# Minibinder mutations against a bacterial carbonic anhydrase

The target is a bacterial carbonic anhydrase.

Target sequence: MKFCTAINCMDGRVQLPVIKYLQNRFDAEYVDAITEAGANRVLAIRDDPHLVESMLEKLKISLEKHHSVGVAIVGHYDCAGNPADRDEQIKHTKETIDFIHRHYPKIEIIGLWVDENWKVNEVA

Starting minibinder: SLILTPEELEESVREIMEDIRDYIDKFIRYMREGDKEKADKALMMAIIDSKRMLEMLENAYKNL

All structures and outcomes here are computed predictions, and no binding has been measured.

## Step 1: L4→P and M44→H

With L4→P in the binder's opening loop and M44→H in helix 2, predicted binding is much stronger. Proline keeps leucine's contact with target P105 but leaves K106. Histidine lies against target P49 and H50, as methionine did, and adds a hydrogen bond to E53, while binder K51 loses its salt bridge to that glutamate. The new bond is a plausible source of the gain, though the step does not separate the mutations. Both carry forward into the running best.

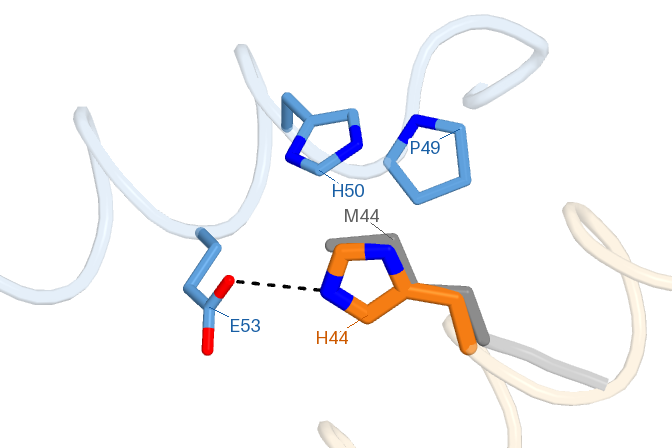
M44→H beside target P49, H50 and E53, with the old side chain in gray, the new one in orange and target residues in blue. Dashes in these pictures mark polar contacts in a single prediction; a bond that most other predictions lack is treated as absent in the text.

## Step 2: L2→W

The loop mutation L2→W gives a poorer predicted binder. Leucine only grazes target L63 and K106, and tryptophan, for all its size, brushes just K106. Binder I16 also loses contact with target H103, so the bulky ring may disturb the fit. Leucine stays.

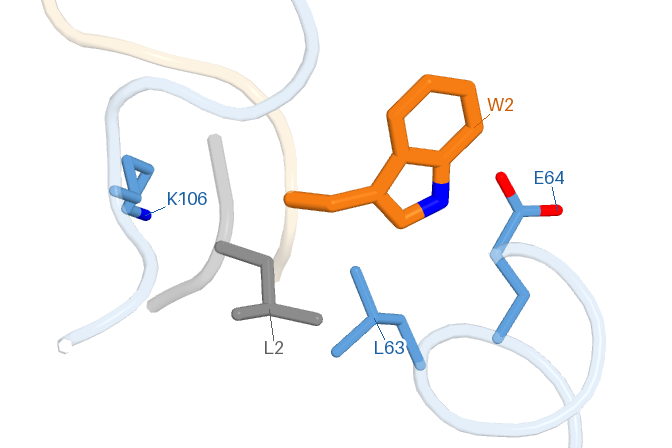
L2→W with target L63, E64 and K106.

## Step 3: E8→K and E55→V

Combining E8→K in helix 1 with E55→V in helix 2 makes predicted binding much weaker. The original glutamates form salt bridges with target K106 and K60, respectively. The new lysine rests on target P105, and the valine finds no lasting partner. Losing these charge pairs probably outweighs any relief from removing binder E55's negative charge near target E64. Neither mutation is kept.

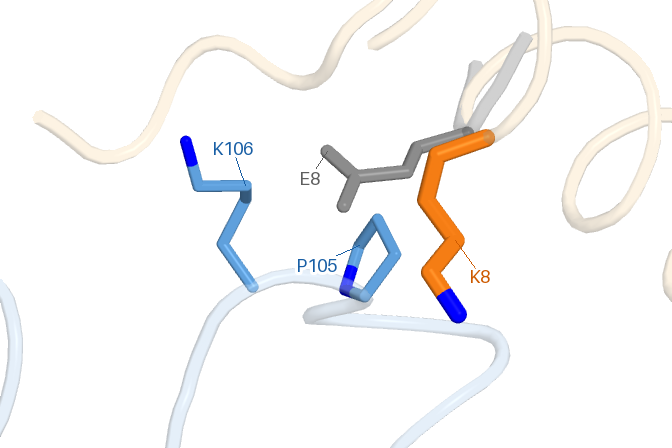
E8→K with target P105 and K106.

## Step 4: H44→M and I48→V

H44→M and I48→V, both in helix 2, yield a much poorer predicted binder. Methionine retains target P49 but loses H50 and the hydrogen bond to E53. The shorter valine touches target E53 and no longer reaches P49. Binder K51 regains its salt bridge to target E53, apparently too little to offset the thinner packing. The pair is dropped.

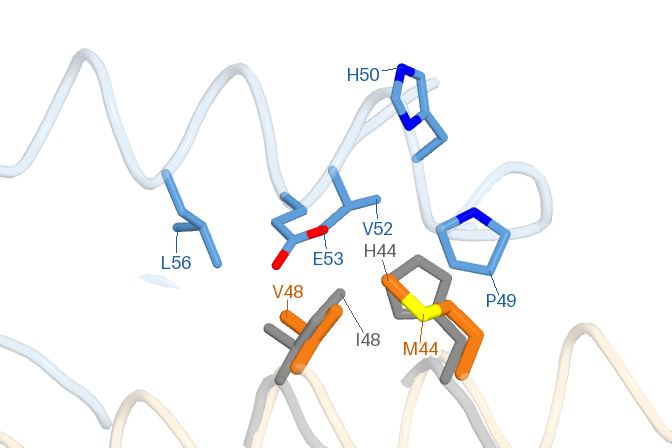
H44→M and I48→V with target P49, H50, V52, E53 and L56.

## Step 5: E8→Y and R52→L

Predicted binding is much weaker with E8→Y in helix 1 and R52→L in helix 2. Tyrosine trades the salt bridge to target K106 for contact with P105. Leucine still touches target H103, but lacks arginine's hydrogen bond to that residue's backbone and its contact with Y104. Farther off, binder Y23 and K41 lose hydrogen bonds to target R46 and D47. The losses are too scattered to assign to either mutation, and both are discarded.

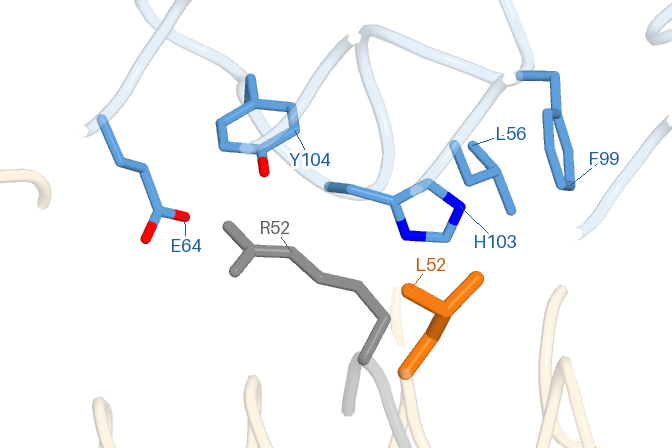
R52→L with target L56, E64, F99, H103 and Y104.

## Step 6: I3→L and D49→A

I3→L in the loop and D49→A in helix 2 leave predicted binding about the same. Either side chain at binder position 3 only skims target K106. Alanine gives up aspartate's hydrogen bond to target H103, which suggests that this bond contributes little. The running best is unchanged.

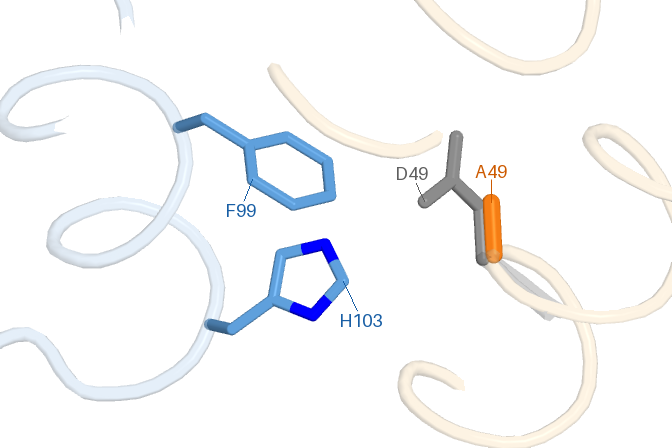
D49→A with target F99 and H103.

## Step 7: H44→M and R52→W

The helix 2 pair H44→M and R52→W weakens predicted binding. Methionine packs against target P49, H50 and E53 but cannot replace histidine's hydrogen bond. Tryptophan lies on target L56 and H103, giving up arginine's bond to the H103 backbone and its contact with Y104. The added nonpolar surface does not seem to cover the losses, and neither mutation stays.

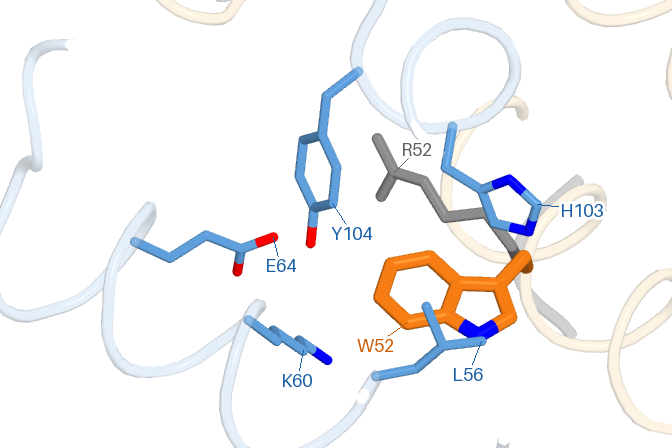
R52→W with target L56, K60, E64, H103 and Y104.

## Step 8: L2→E and D19→E

With L2→E in the loop and D19→E in helix 1, predicted binding is essentially unchanged. Binder position 2 remains on the fringe, brushing target K106. The longer acid at position 19 preserves the salt bridge to target R102 and also touches F99, so either acid appears to serve. The pair is not adopted.

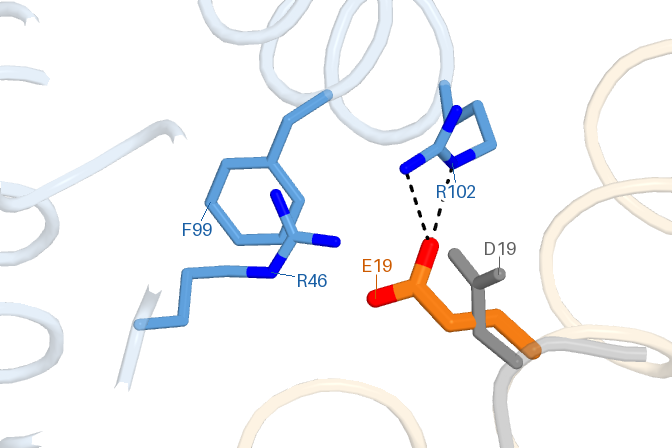
D19→E with target R46, F99 and R102.

## Step 9: E15→L and R52→G

E15→L in helix 1 and R52→G in helix 2 produce a better predicted binder. Leucine packs against target R102 as glutamate did, and may suit the hydrocarbon stem of that arginine. Glycine makes only glancing contact with target H103, losing the backbone hydrogen bond and Y104. Binder E8 and S12 gain packing on target P105 and R102, so removing a large side chain may let the binder settle differently. The contacts do not show which mutation helps. Both enter the running best.

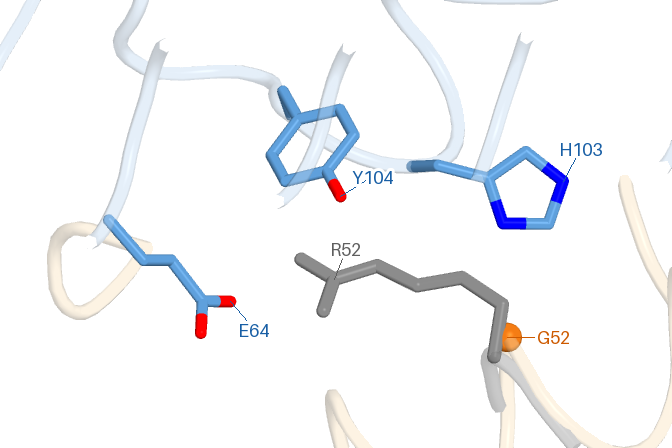
R52→G with target E64, H103 and Y104.

## Step 10: N59→R

Predicted binding is stronger with N59→R, late in helix 2. Asparagine has no steady partner, whereas arginine forms a salt bridge with target E64 and a hydrogen bond to the backbone of target H103. Its length and charge seem well suited to spanning these sites. Binder L2 also shifts from target K106 onto E64 and I107. The mutation carries forward.

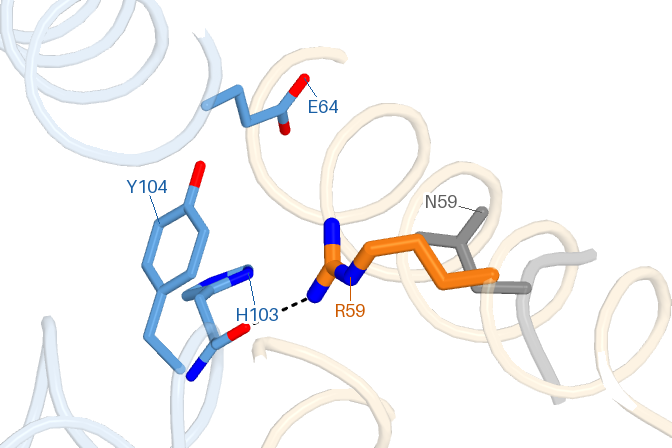
N59→R with target E64, H103 and Y104.

## Step 11: P4→Y and E8→F

P4→Y in the loop and E8→F in helix 1 make a much poorer predicted binder. Tyrosine packs on target P105, which proline only grazes. Phenylalanine keeps glutamate's contacts with target P105 and K106 but cannot form the salt bridge, and binder S12 loses its hydrogen bond to the target R102 backbone. Aromatic packing appears a poor substitute for these polar links. Both mutations are dropped.

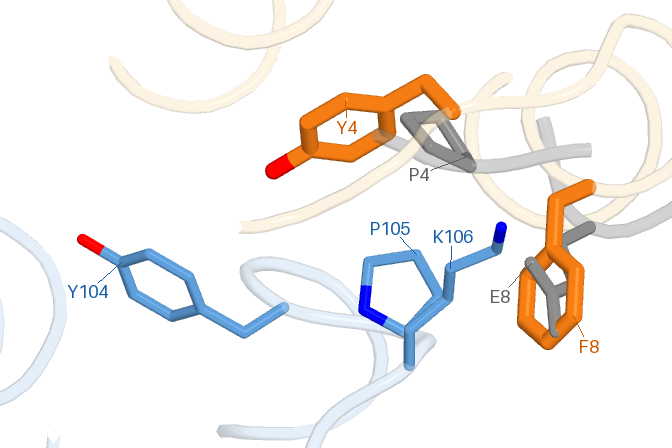
P4→Y and E8→F with target Y104, P105 and K106.

## Step 12: M45→W and R59→Y

With M45→W and R59→Y in helix 2, predicted binding is much weaker. The complex cannot be modelled reliably, so the new contacts are unknown. In the running best, methionine fits against target R46, P49 and V52, and arginine links target E64 and H103. Tryptophan may be too bulky and tyrosine lacks the positive charge, but either explanation is conjecture. Neither is retained.

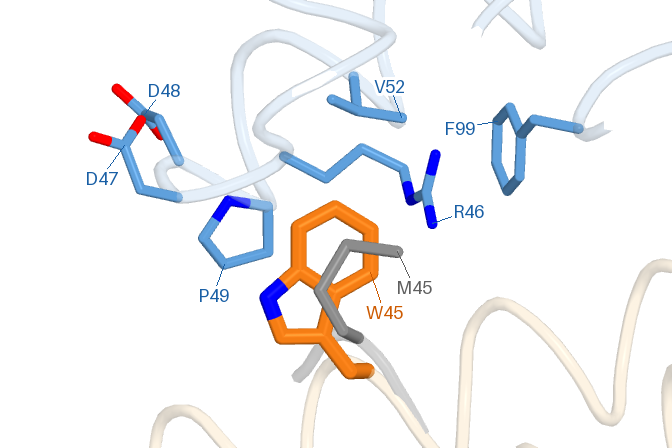
M45→W with target R46, D47, D48, P49, V52 and F99.

## Step 13: K41→L and H44→Q

K41→L and H44→Q, early in helix 2, give a poorer predicted binder. Both new side chains still touch target P49. Leucine loses lysine's hydrogen bond to the target D47 backbone, and glutamine, although polar, reproduces neither histidine's bond to target E53 nor its packing on H50. Either loss could contribute, and the running best stands.

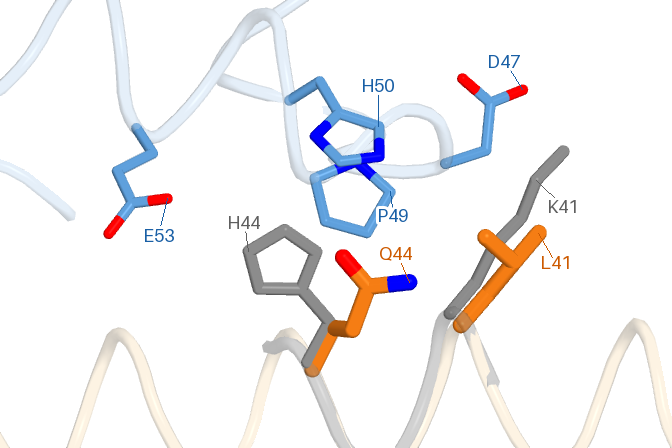
K41→L and H44→Q with target D47, P49, H50 and E53.

## Step 14: K41→A and I48→L

Predicted binding holds about level with K41→A and I48→L in helix 2. Alanine keeps target P49 but loses the bond to the D47 backbone. Leucine retains isoleucine's contacts with target P49 and E53 and adds V52. The lysine's bond may be dispensable, or the extra packing may compensate for it. The pair is not carried forward.

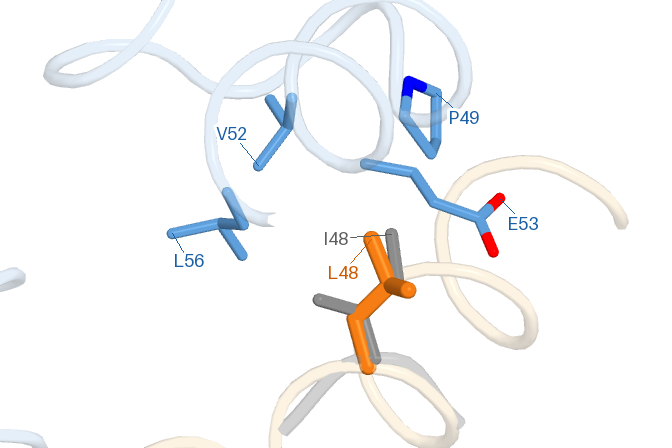
I48→L with target P49, V52, E53 and L56.

## Step 15: I48→R

On its own, I48→R in helix 2 weakens predicted binding. Arginine leaves target P49 and lies along E53 and L56 without forming a salt bridge. Binder K41 and D49 also lose their hydrogen bonds to the target. With valine likewise missing target P49 in step 4, the inference is that this position needs a hydrophobic side chain that reaches the proline. Isoleucine stays.

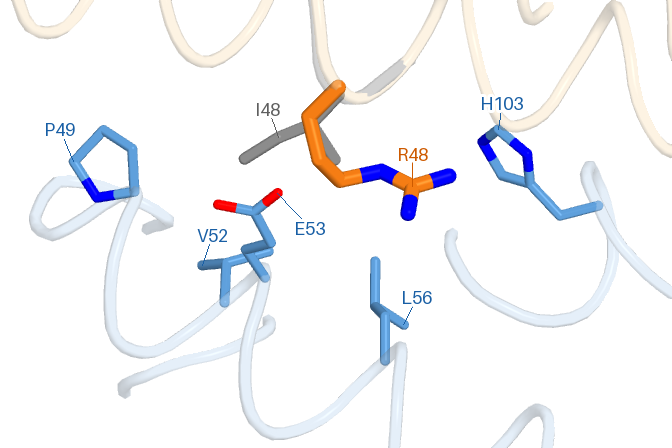
I48→R with target P49, V52, E53, L56 and H103.

## Step 16: H44→T

The single helix 2 mutation H44→T gives a poorer predicted binder. Threonine touches target P49 but seems too short to pack on H50 or hydrogen bond to E53. This isolates the value of histidine over threonine and agrees with the paired methionine and glutamine variants, which also lack the E53 bond. Histidine remains.

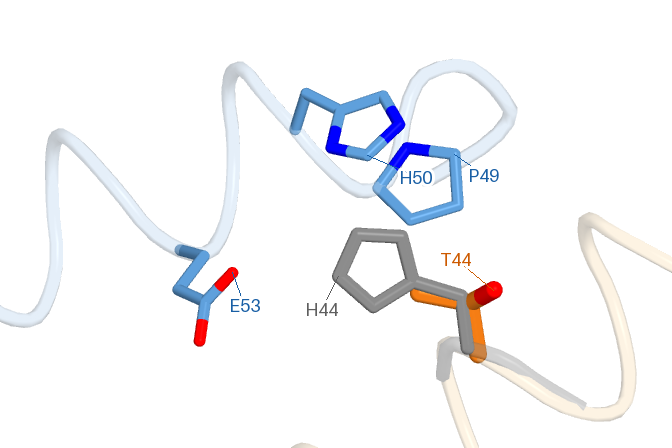
H44→T with target P49, H50 and E53.

## Step 17: L15→K and R59→S

Predicted binding is weaker with L15→K in helix 1 and R59→S in helix 2. Lysine keeps leucine's contact with target R102 and adds a salt bridge to D98. Serine loses arginine's links to target E64 and H103. Given step 10, that loss is the likelier cause, though the lysine's own effect is unresolved. Both are discarded.

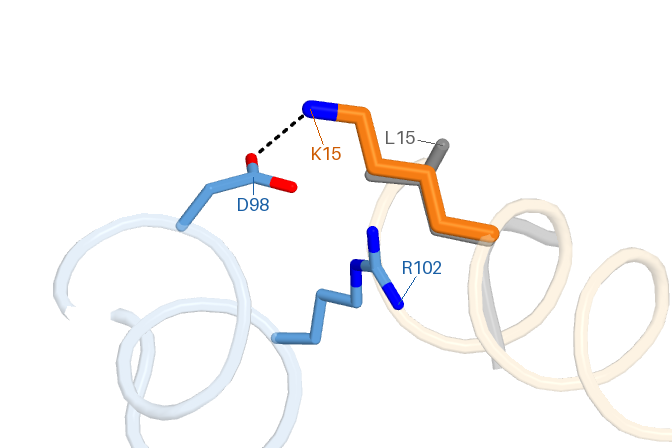
L15→K with target D98 and R102.

## The design with L4→P, E15→L, M44→H, R52→G and N59→R

The best design overall comes from step 10. It is a much better predicted binder than the starting design, and its interface is modelled with confidence.

Final sequence: SLIPTPEELEESVRLIMEDIRDYIDKFIRYMREGDKEKADKALHMAIIDSKGMLEMLERAYKNL

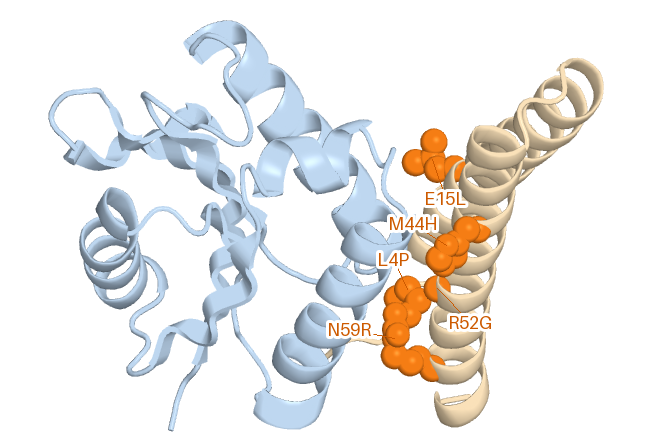
The final complex, with the target in pale blue, the binder in pale orange and side chains that differ from the start as orange spheres.

## What the predictions favor against this target

Around target P49, H50, V52 and E53, the predictions favor close packing by helix 2 together with a hydrogen bond to E53. Histidine at binder position 44 supplies both, and every replacement appears in a poorer predicted binder. Binder position 48 suits isoleucine and seems to tolerate leucine, while arginine is disfavored. Methionine is the safer choice at position 45, although the evidence against tryptophan comes from a paired mutation.

Elsewhere, the predictions favor complementary charges. Binder R59, reaching target E64 and the H103 backbone, has the most direct support. Binder E8 pairs with target K106, and every variant that replaces it is predicted to bind much more weakly, though always alongside another mutation. Binder E55 against target K60 and an acid at position 19 against target R102 are also worth preserving.

Binder L15 and I16 pack against target R102, and the predictions favor L15 together with G52, without separating their effects. The hydrogen bonds from binder K41 and D49 appear more negotiable. Avoid trading salt bridges for nonpolar contact or simply adding bulk: every step that introduces tryptophan, tyrosine or phenylalanine, at binder position 2, 4, 8, 45, 52 or 59, weakens predicted binding.